The target is sodium channel neurotoxin MeuNaTxalpha-10 from Mesobuthus eupeus.

Target sequence (residues cited without a prefix): ARDGYIAKPHNCVYECFDAFSSYCNGVCTKNGAKSGYCQILGIYGNGCWCIALPDNVPIRIPGKCH

Starting antibody Fv (heavy chain H:, light chain L:, each numbered sequentially): VH: QVQLVQSGAEVKKPGSSVKVSCKASGGTFSKSLVSWVRQAPGQGLEWMGWILTKSGVTNYAQKFQGRVIITADESSNTAYMELNSLKSEDTAVYYCAKYSYIYYDDDETDTYELKVIWGQGTMVTVSS VL: DIVLTQTPLSLPVSLGDQASISCRSSQSLLHPDGDYSLHWYLQKPGQSPKLLIYKVSNRASGVPDRFSGSGSGTDFTLKISRVEAEDLGVYFCSQISRNFIITFGAGTKLELK

Structure prediction before any mutation:
């Protein structure tokens, strides 16, 4: 398990628009993470940051998002 | 090129309220964070709060909690800041600032560029 | 709230001098994704602030390469390799905390001797 932004195809984060809603927690936990929250103005914009994602769930890495 | 155009200067009496507008032109307000910051004469920058324009969610500095209301209207690309129960200490230039990202779709670049664009400022003078 | 302490508050220079401005935070500015939300703004007399450096070391579009930013943890520096007249004004550092509170340093006035 590790923390990260879930990578949607193709290497894109889940965008979030409400810093305080449970949306990102829902996205993260449905993918097996312990929890998640909306990281505002982070390294990849406003994206869902997940805590303790299973190793088989891809995370956003440096490179193109398309 | 996005520009933020703010409403004109205001002279107010103590105890009254002011509502300052901030309109984006040449672009869009959607998916942005709009921050409100004031600067008293000869002083530094003081953050008041922000709004996430897509959701309408706000966050306020503790000092202004209960006195400030920040809103946004996506259909008009306009954000508003209302400050209530004005005091002489509220005399300042009030700025809006829009935070957004540009993602460069260059094959060799993994870069999200932060853009922060400021409005021209609105002088609010509170005098008895 | 995270306090940003700028030094010096006033920096008298001659044109062509190298200038260095410090911003220290009351706690680490490192976010869990490895990012720092530490930005530098220049406010010229009679103007709105303008973004100069974002995320510690990245120059905003149109900013000359004589401006550079560096730092990590709690200590951050803005340097100007050769000061030009257009660089005069007040420099502010700013941060966005993990709970999305924005704070500013008190400012450093870059002015002619």
């Amino acid at each position: 398990a590790r923390d990260g932004y879930i990578a949607k195809p193709h290497n894109c984060v889940y965008e979030c628009f409400d810093a305080f809603s449970s949306y990102c927690n829902g996205v993260c936990t449905k993918n097996g993470a312990k929890s998640g929250y909306c990281q505002i103005l982070g390294i990849y914009g406003n994206g869902c940051w997940c805590i303790a994602l299973p190793d088989n769930v891809p995370i956003r890495i440096p490179g193109k998002c398309h | 090129q996005v520009q933020l155009v703010q409403s004109g200067a205001e002279v107010k009496k103590p105890g009254s309220s002011v509502k300052v507008s901030c309109k984006a032109s040449g672009g869009t307000f959607s998916k942005s964070l709009v921050s409100w910051v004031r600067q008293a004469p000869g002083q530094g920058l003081e953050w008041m709060g922000w709004i996430l324009t897509k959701s309408g969610v706000t966050n306020y500095a503790q000092k202004f909690q209960g006195r400030v209301i920040i809103t946004a209207d996506e259909s008009s690309n306009t954000a508003y800041m209302e400050l209530n129960s004005l005091k002489s200490e509220d005399t300042a230039v009030y700025y809006c600032a829009k935070y957004s990202y540009i993602y460069y779709d260059d094959d060799e670049t993994d870069t999200y560029e932060l853009k922060v664009i400021w409005g021209q400022g609105t002088m609010v003078t509170v005098s008895s | 709230d995270i306090v940003l302490t700028q030094t010096p508050l006033s920096l008298p220079v001659s044109l062509g001098d190298q200038a260095s401005i410090s911003c220290r935070s009351s706690q680490s500015l490192l976010h869990p994704d490895g990012d720092y939300s530490l930005h530098w703004y220049l406010q010229k007399p009679g103007q709105s602030p303008k973004l100069l450096i974002y995320k510690v070391s990245n120059r905003a579009s149109g900013v000359p390469d004589r401006f550079s930013g560096s730092g990590s943890g709690t200590d951050f520096t803005l340097k100007i390799s050769r000061v030009e007249a257009e660089d005069l004004g007040v420099y502010f550092c700013s941060q966005i905390s993990r709970n999305f509170i924005i704070t500013f340093g008190a400012g450093t006035k870059l002015e002619l001797k």

All structures and effects on binding described here are computed predictions, not measurements.

## Design 1

Statement: H:W50Y with H:Y103F would impair predicted recognition of the target. True?

Prediction: True, recognition would be greatly impaired. In CDR-H2, H:Trp50 rests against the target's Phe20, while the smaller tyrosine finds no stable partner. In CDR-H3, H:Tyr103 hydrogen-bonds to the Cys65 backbone, a bond lost with phenylalanine, which has no hydroxyl. Either change could be responsible.

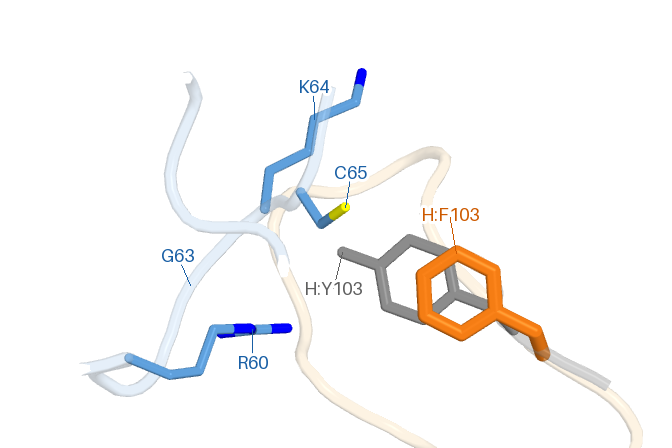
H:Y103F near Arg60, Gly63, Lys64 and Cys65, with the old side chain gray, the new one orange and target residues blue. In every panel, a dashed line is a polar contact in that particular model; only those that persist from model to model count as bonds in the text.

## Design 2

Do H:Y101R, H:Y103M and H:Y112I compromise predicted binding relative to the parent sequence?

Prediction: Yes, they compromise it. Arginine keeps H:Tyr101's hydrogen bonds to the Leu41 and Gly42 backbone but loses Gly45. H:Ile112 also loses Gly45, retaining Tyr44, and H:Met103 gives up the Cys65 bond and only grazes Arg60. Removing three CDR-H3 rings probably leaves the target's 41–45 loop less well covered.

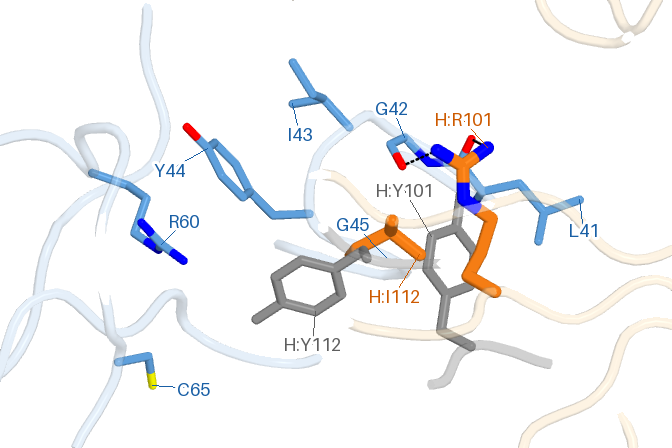
H:Y101R and H:Y112I beside Leu41 through Gly45, Arg60 and Cys65.

## Design 3

Do H:S55K, L:P32Y and L:F100N weaken predicted binding?

Prediction: Yes, greatly. H:Ser55 hydrogen-bonds to the Phe17 backbone and touches Asp18; lysine loses both and merely lies against Phe17. Tyrosine keeps L:Pro32's contact with Trp49. In CDR-L3, L:Phe100 covers Ala19 and Ile40, whereas asparagine reaches only Ile40. A lost hydrogen bond and a polar group on a nonpolar patch are both plausible costs.

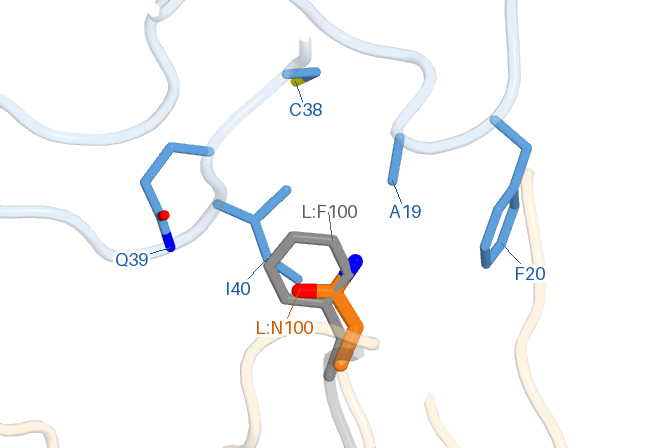
L:F100N beside Ala19, Phe20, Cys38, Gln39 and Ile40.

## Design 4

Does H:V57N with L:K55I improve predicted binding, or is it a liability?

Prediction: It's a major liability. In the parent sequence, H:Val57 sits against Asp18 and Phe20, and L:Lys55 in CDR-L2 hydrogen-bonds to the Leu41 and Gly42 backbone. Isoleucine's side chain cannot donate such bonds, and asparagine may suit Phe20 less than valine does. The mutant cannot be placed reliably on the target, so its contacts are unknown.

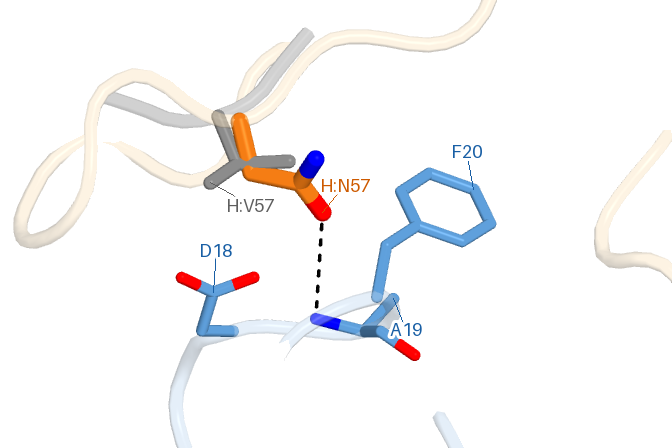
H:V57N near Asp18, Ala19 and Phe20.

## Design 5

Statement: H:V57L, H:Y101M and H:D110F would impair predicted recognition. True?

Prediction: True, and severely. H:Leu57 keeps Asp18 but loses Phe20. H:Met101 trades tyrosine's backbone hydrogen bonds for contact with Gly42 and Ile43. H:Phe110 abandons aspartate's salt bridge to Arg60 and bond to Gly63, settling against Ile43, Tyr44 and Pro62. The new nonpolar contacts apparently fail to repay the losses, though no single mutation can be blamed.

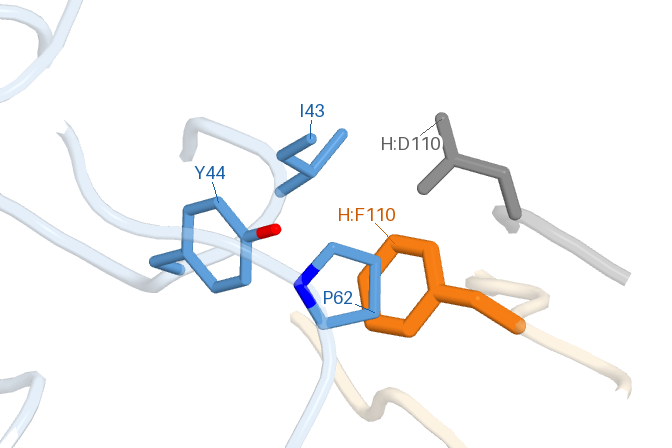
H:D110F near Ile43, Tyr44 and Pro62, with the old binder laid onto the new pose.

## Design 6

Do H:Y101M, L:D35E and L:F100L compromise predicted binding relative to the parent sequence?

Prediction: No, they are an improvement. H:Met101 lacks tyrosine's hydrogen bonds but now lies along Leu41, Gly42, Ile43 and Gly45. Its flexible, nonpolar chain may fit the surface that the glycines leave open. L:Glu35 only brushes Ile43, which aspartate contacted firmly, and L:Leu100 keeps Ile40 while releasing Ala19.

H:Y101M also appears in Design 5, so its companions matter and it cannot take sole credit. All three mutations enter the parent sequence, and several neighboring contacts rearrange.

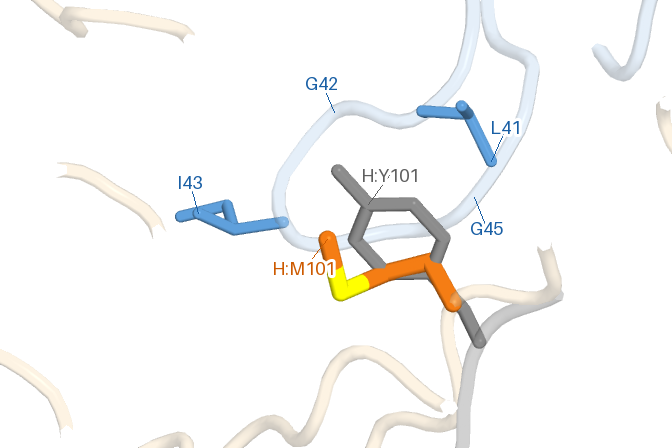
H:Y101M beside Leu41, Gly42, Ile43 and Gly45, with the old binder laid onto the new pose.

## Design 7

Do H:D110N, L:D33L and L:R98M weaken predicted binding?

Prediction: Yes, sharply. In the new parent, H:Asp110 hydrogen-bonds to Tyr44 and touches Pro62; asparagine only skims Cys65. L:Asp33 lies against Gln39 and Trp49, but leucine moves to Tyr5, Ile43 and Tyr44. L:Arg98 contacts Tyr37, while methionine just grazes Gln39. The whole binder shifts, and H:Lys31 loses its salt bridge to Glu15. Removing three charges may unsettle the binder's orientation.

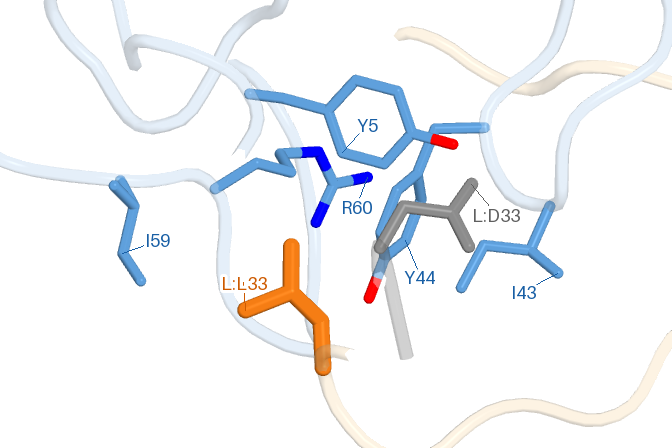
L:D33L near Tyr5, Ile43, Tyr44, Ile59 and Arg60, with the old binder laid onto the new pose.

## Design 8

Does H:W50M with L:P32H improve predicted binding, or is it a liability?

Prediction: It improves binding. In CDR-L1, L:Pro32 touches only Tyr37. Histidine fits against both Tyr37 and Trp49, and its backbone hydrogen-bonds to Trp49. Unlike proline, it offers an aromatic ring and a backbone NH, which may suit these strand residues. L:His31 also gains a bond to Gln39, and L:Leu100 reaches Ala19.

H:Met50 loses tryptophan's contact with Phe20, so that contact seems dispensable here. Neither mutation is tested alone, and both join the parent sequence.

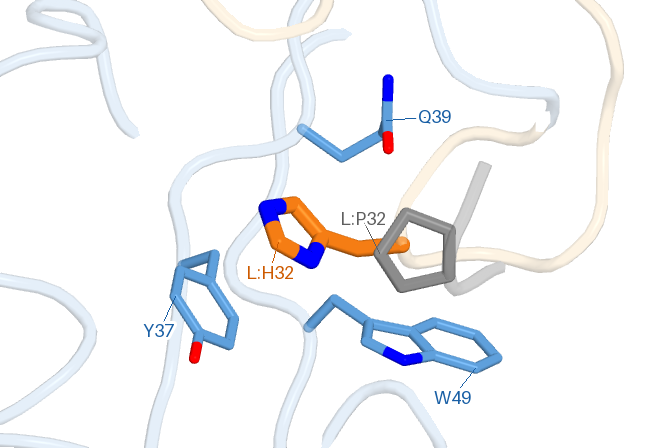
L:P32H beside Tyr37, Gln39 and Trp49.

## Design 9

Statement: H:Y99F with L:E35Y would impair predicted recognition. True?

Prediction: True, recognition would be impaired. H:Phe99 keeps tyrosine's contact with Leu41. Where L:Glu35 hardly reaches Ile43, tyrosine touches Gly42 and Ile43 and hydrogen-bonds to Gln39 and the Leu41 backbone. However, L:His32 loses its bond to Trp49, and L:Asp33 leaves Gln39 for Tyr5 and Ile43. The ring may gain its contacts at the expense of its CDR-L1 neighbors.

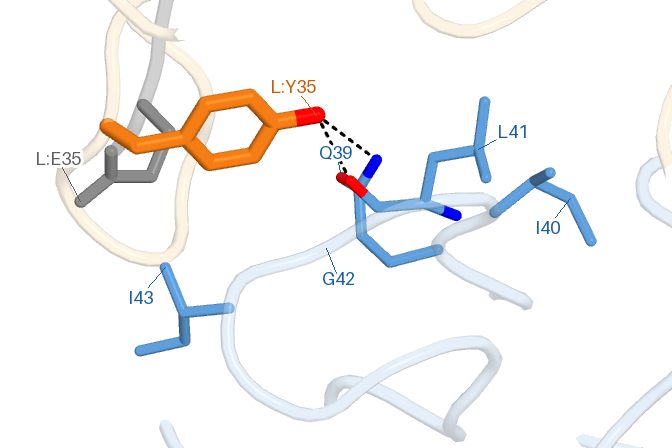
L:E35Y beside Gln39, Ile40, Leu41, Gly42 and Ile43.

## Design 10

Does H:L52Y with H:S55P compromise predicted binding relative to the parent sequence?

Prediction: Yes, heavily. H:Leu52 rests on Ile40, whereas tyrosine turns to Phe17 and hydrogen-bonds to Asn46. Proline, which has no hydrogen-bond donor, loses H:Ser55's bond to the Phe17 backbone and its contact with Asp18. H:Lys54 also lets go of Phe17, suggesting that the tip of CDR-H2 no longer fits.

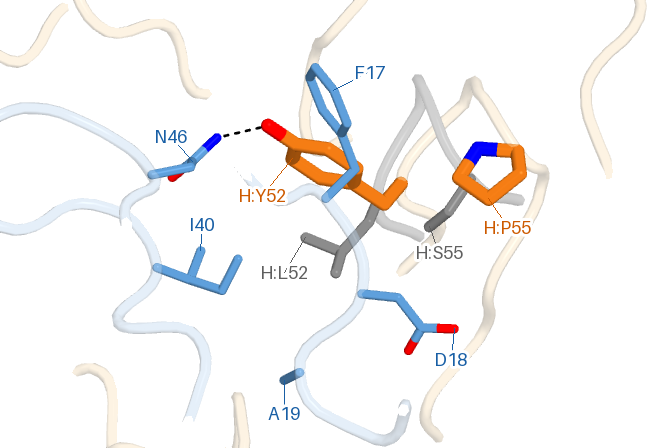
H:L52Y and H:S55P near Phe17, Asp18, Ala19, Ile40 and Asn46.

## Design 11

Does H:S55T with H:Y112D weaken predicted binding?

Prediction: Yes, by a wide margin. Threonine preserves serine's bond to the Phe17 backbone but loses Asp18. H:Asp112 still touches Ile43, as the parent's tyrosine does. These small contact changes do not explain so large a drop, although placing a charge against nonpolar Ile43 could be costly.

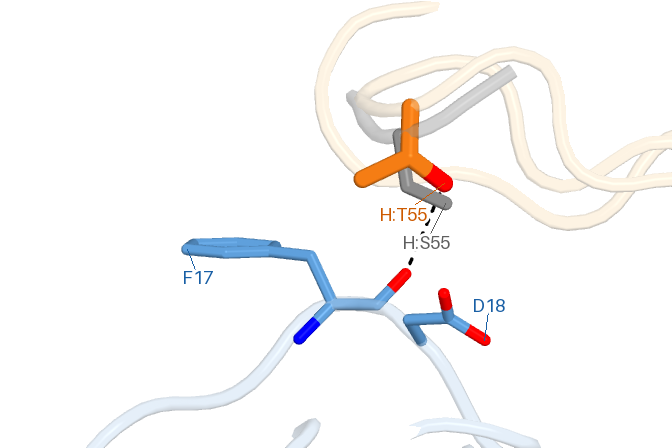
H:S55T beside Phe17 and Asp18.

## Design 12

Do H:N59L, H:S100P and H:D105T improve predicted binding, or are they a liability?

Prediction: They are a serious liability. The original residues only skim Phe20, Leu41 and Lys64, respectively, and no replacement holds a lasting contact. Elsewhere, H:Ser55 loses packing against Phe17 and H:Val57 loses Asp18. The harm may be indirect, for example through proline constraining the CDR-H3 backbone.

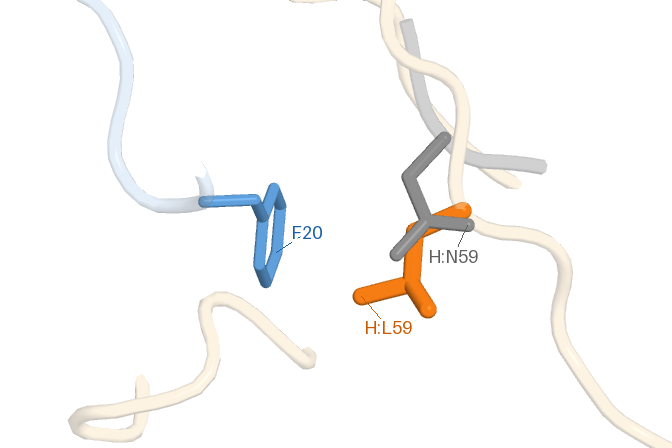
H:N59L near Phe20.

## Design 13

Statement: H:L52Y, H:V57S and H:M101Y would impair predicted recognition. True?

Prediction: True, the impairment would be large. H:Tyr52 keeps Ile40 and adds Phe17 and Asp18, but H:Ser55 loses its bond to Phe17, perhaps crowded out by the ring. H:Ser57 hydrogen-bonds to Asp18 while giving up valine's contact with Phe20. H:Tyr101 recovers its original backbone bonds but lacks methionine's packing against Gly42 and Ile43. The added hydrogen bonds do not appear to compensate.

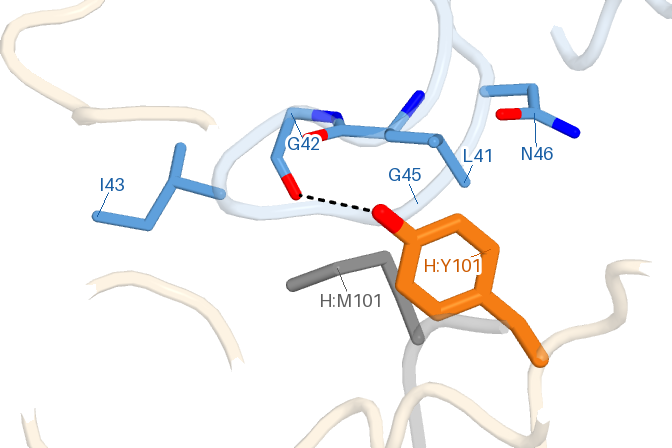
H:M101Y beside Leu41, Gly42, Ile43, Gly45 and Asn46.

## Design 14

Does H:L52V with H:Y112S compromise predicted binding relative to the parent sequence?

Prediction: Yes, severely. The shorter valine loses leucine's contact with Ile40 and touches Phe17 instead. H:Ser112 stays against Ile43 but offers much less surface than tyrosine. L:His31 and L:His32 also lose their bonds to Gln39 and Trp49. Shrinking both side chains probably loosens the overall fit.

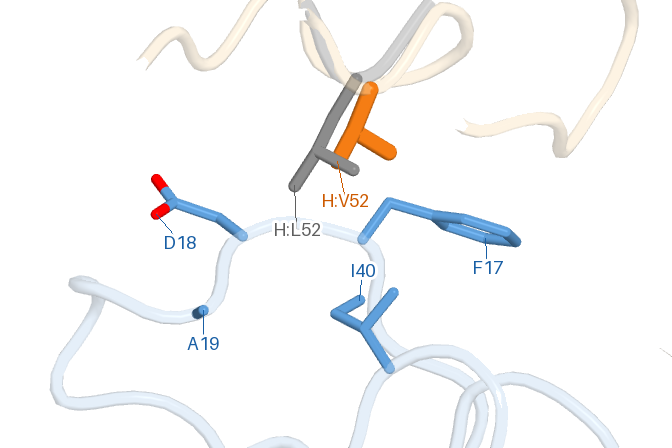
H:L52V near Phe17, Asp18, Ala19 and Ile40.

## Design 15

Does H:D107V with L:D33Y weaken predicted binding?

Prediction: Yes, it does. H:Asp107 has no stable target partner in the parent, and valine merely brushes Gly63. L:Tyr33 keeps aspartate's contacts with Gln39 and Trp49. Nearby, L:His32 loses its bond to Trp49, L:Lys55 its bond to Leu41, and H:Met101 its contact with Gly45. The bulkier ring may displace these neighbors.

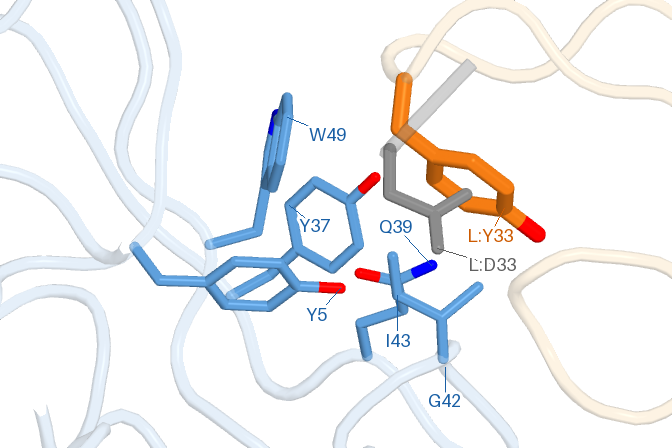
L:D33Y among Tyr5, Tyr37, Gln39, Gly42, Ile43 and Trp49.

## Design 16

Does H:L114F with L:D33F improve predicted binding, or is it a liability?

Prediction: It's a large liability. H:Phe114 makes only glancing contact with Leu41, as leucine does, and L:Phe33 retains Gln39 and Trp49. As in Design 15, the bond from L:His32 to Trp49 and the contact between H:Met101 and Gly45 disappear. L:His31 also loses Gln39. The repeated losses suggest that a ring fits poorly at L:33, though both designs carry a second mutation.

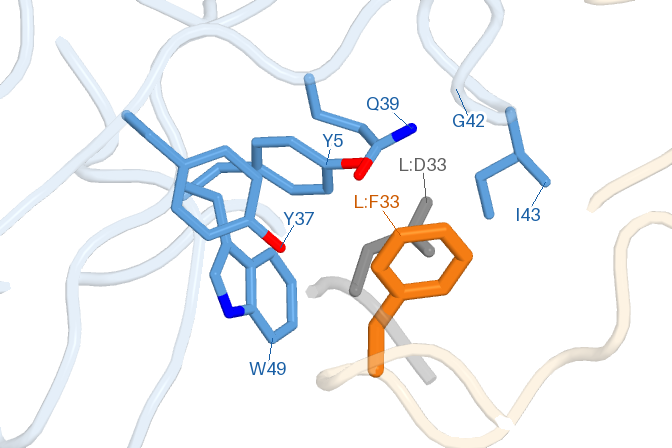
L:D33F among Tyr5, Tyr37, Gln39, Gly42, Ile43 and Trp49.

## What the target wants

Design 8 is the best overall, carrying H:W50M, H:Y101M, L:P32H, L:D35E and L:F100L. It has a confidently modelled interface and is predicted to bind far better than the starting antibody.

Final sequence: VH: QVQLVQSGAEVKKPGSSVKVSCKASGGTFSKSLVSWVRQAPGQGLEWMGMILTKSGVTNYAQKFQGRVIITADESSNTAYMELNSLKSEDTAVYYCAKYSMIYYDDDETDTYELKVIWGQGTMVTVSS VL: DIVLTQTPLSLPVSLGDQASISCRSSQSLLHHDGEYSLHWYLQKPGQSPKLLIYKVSNRASGVPDRFSGSGSGTDFTLKISRVEAEDLGVYFCSQISRNLIITFGAGTKLELK

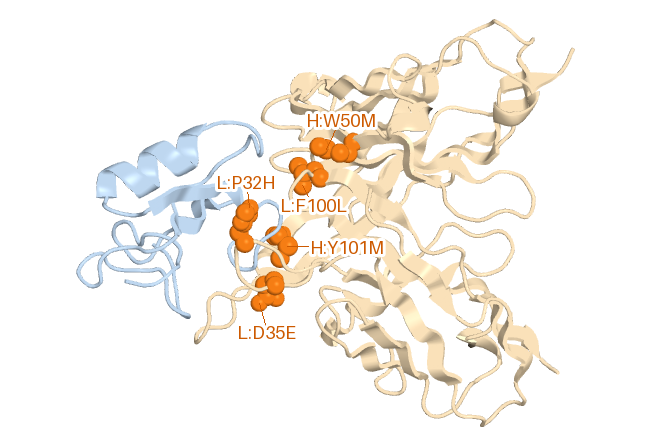
The whole final complex, with the target pale blue, the binder pale orange and side chains that differ from the start as orange spheres.

The predictions favor a binder that holds three patches, though every design combines mutations, so preferences at single positions are inferences.

At the target's 15–20 loop, they favor positively charged H:Lys31 opposite Glu15, H:Lys54 along Phe17, small H:Ser55 bonding to the Phe17 backbone, and compact, nonpolar H:Val57 against Asp18 and Phe20.

Around Ile40 through Gly45, they favor mostly nonpolar coverage: H:Leu52 and L:Leu100 on Ile40, H:Tyr99 on Leu41, flexible H:Met101 along the loop, and the ring of H:Tyr112 on Ile43. L:Lys55 supplies a donor for the Leu41 backbone.

At the strand residues Tyr37, Gln39 and Trp49, they favor the polar rings of L:His31 and L:His32, with small L:Asp33 beside them.

Designs are predicted to fare worse when they replace H:Ser55 or H:Val57, resize H:Leu52, shrink H:Tyr112, or put bulky side chains at L:33 or L:35. New contacts that come at the cost of a neighbor's fit are best avoided.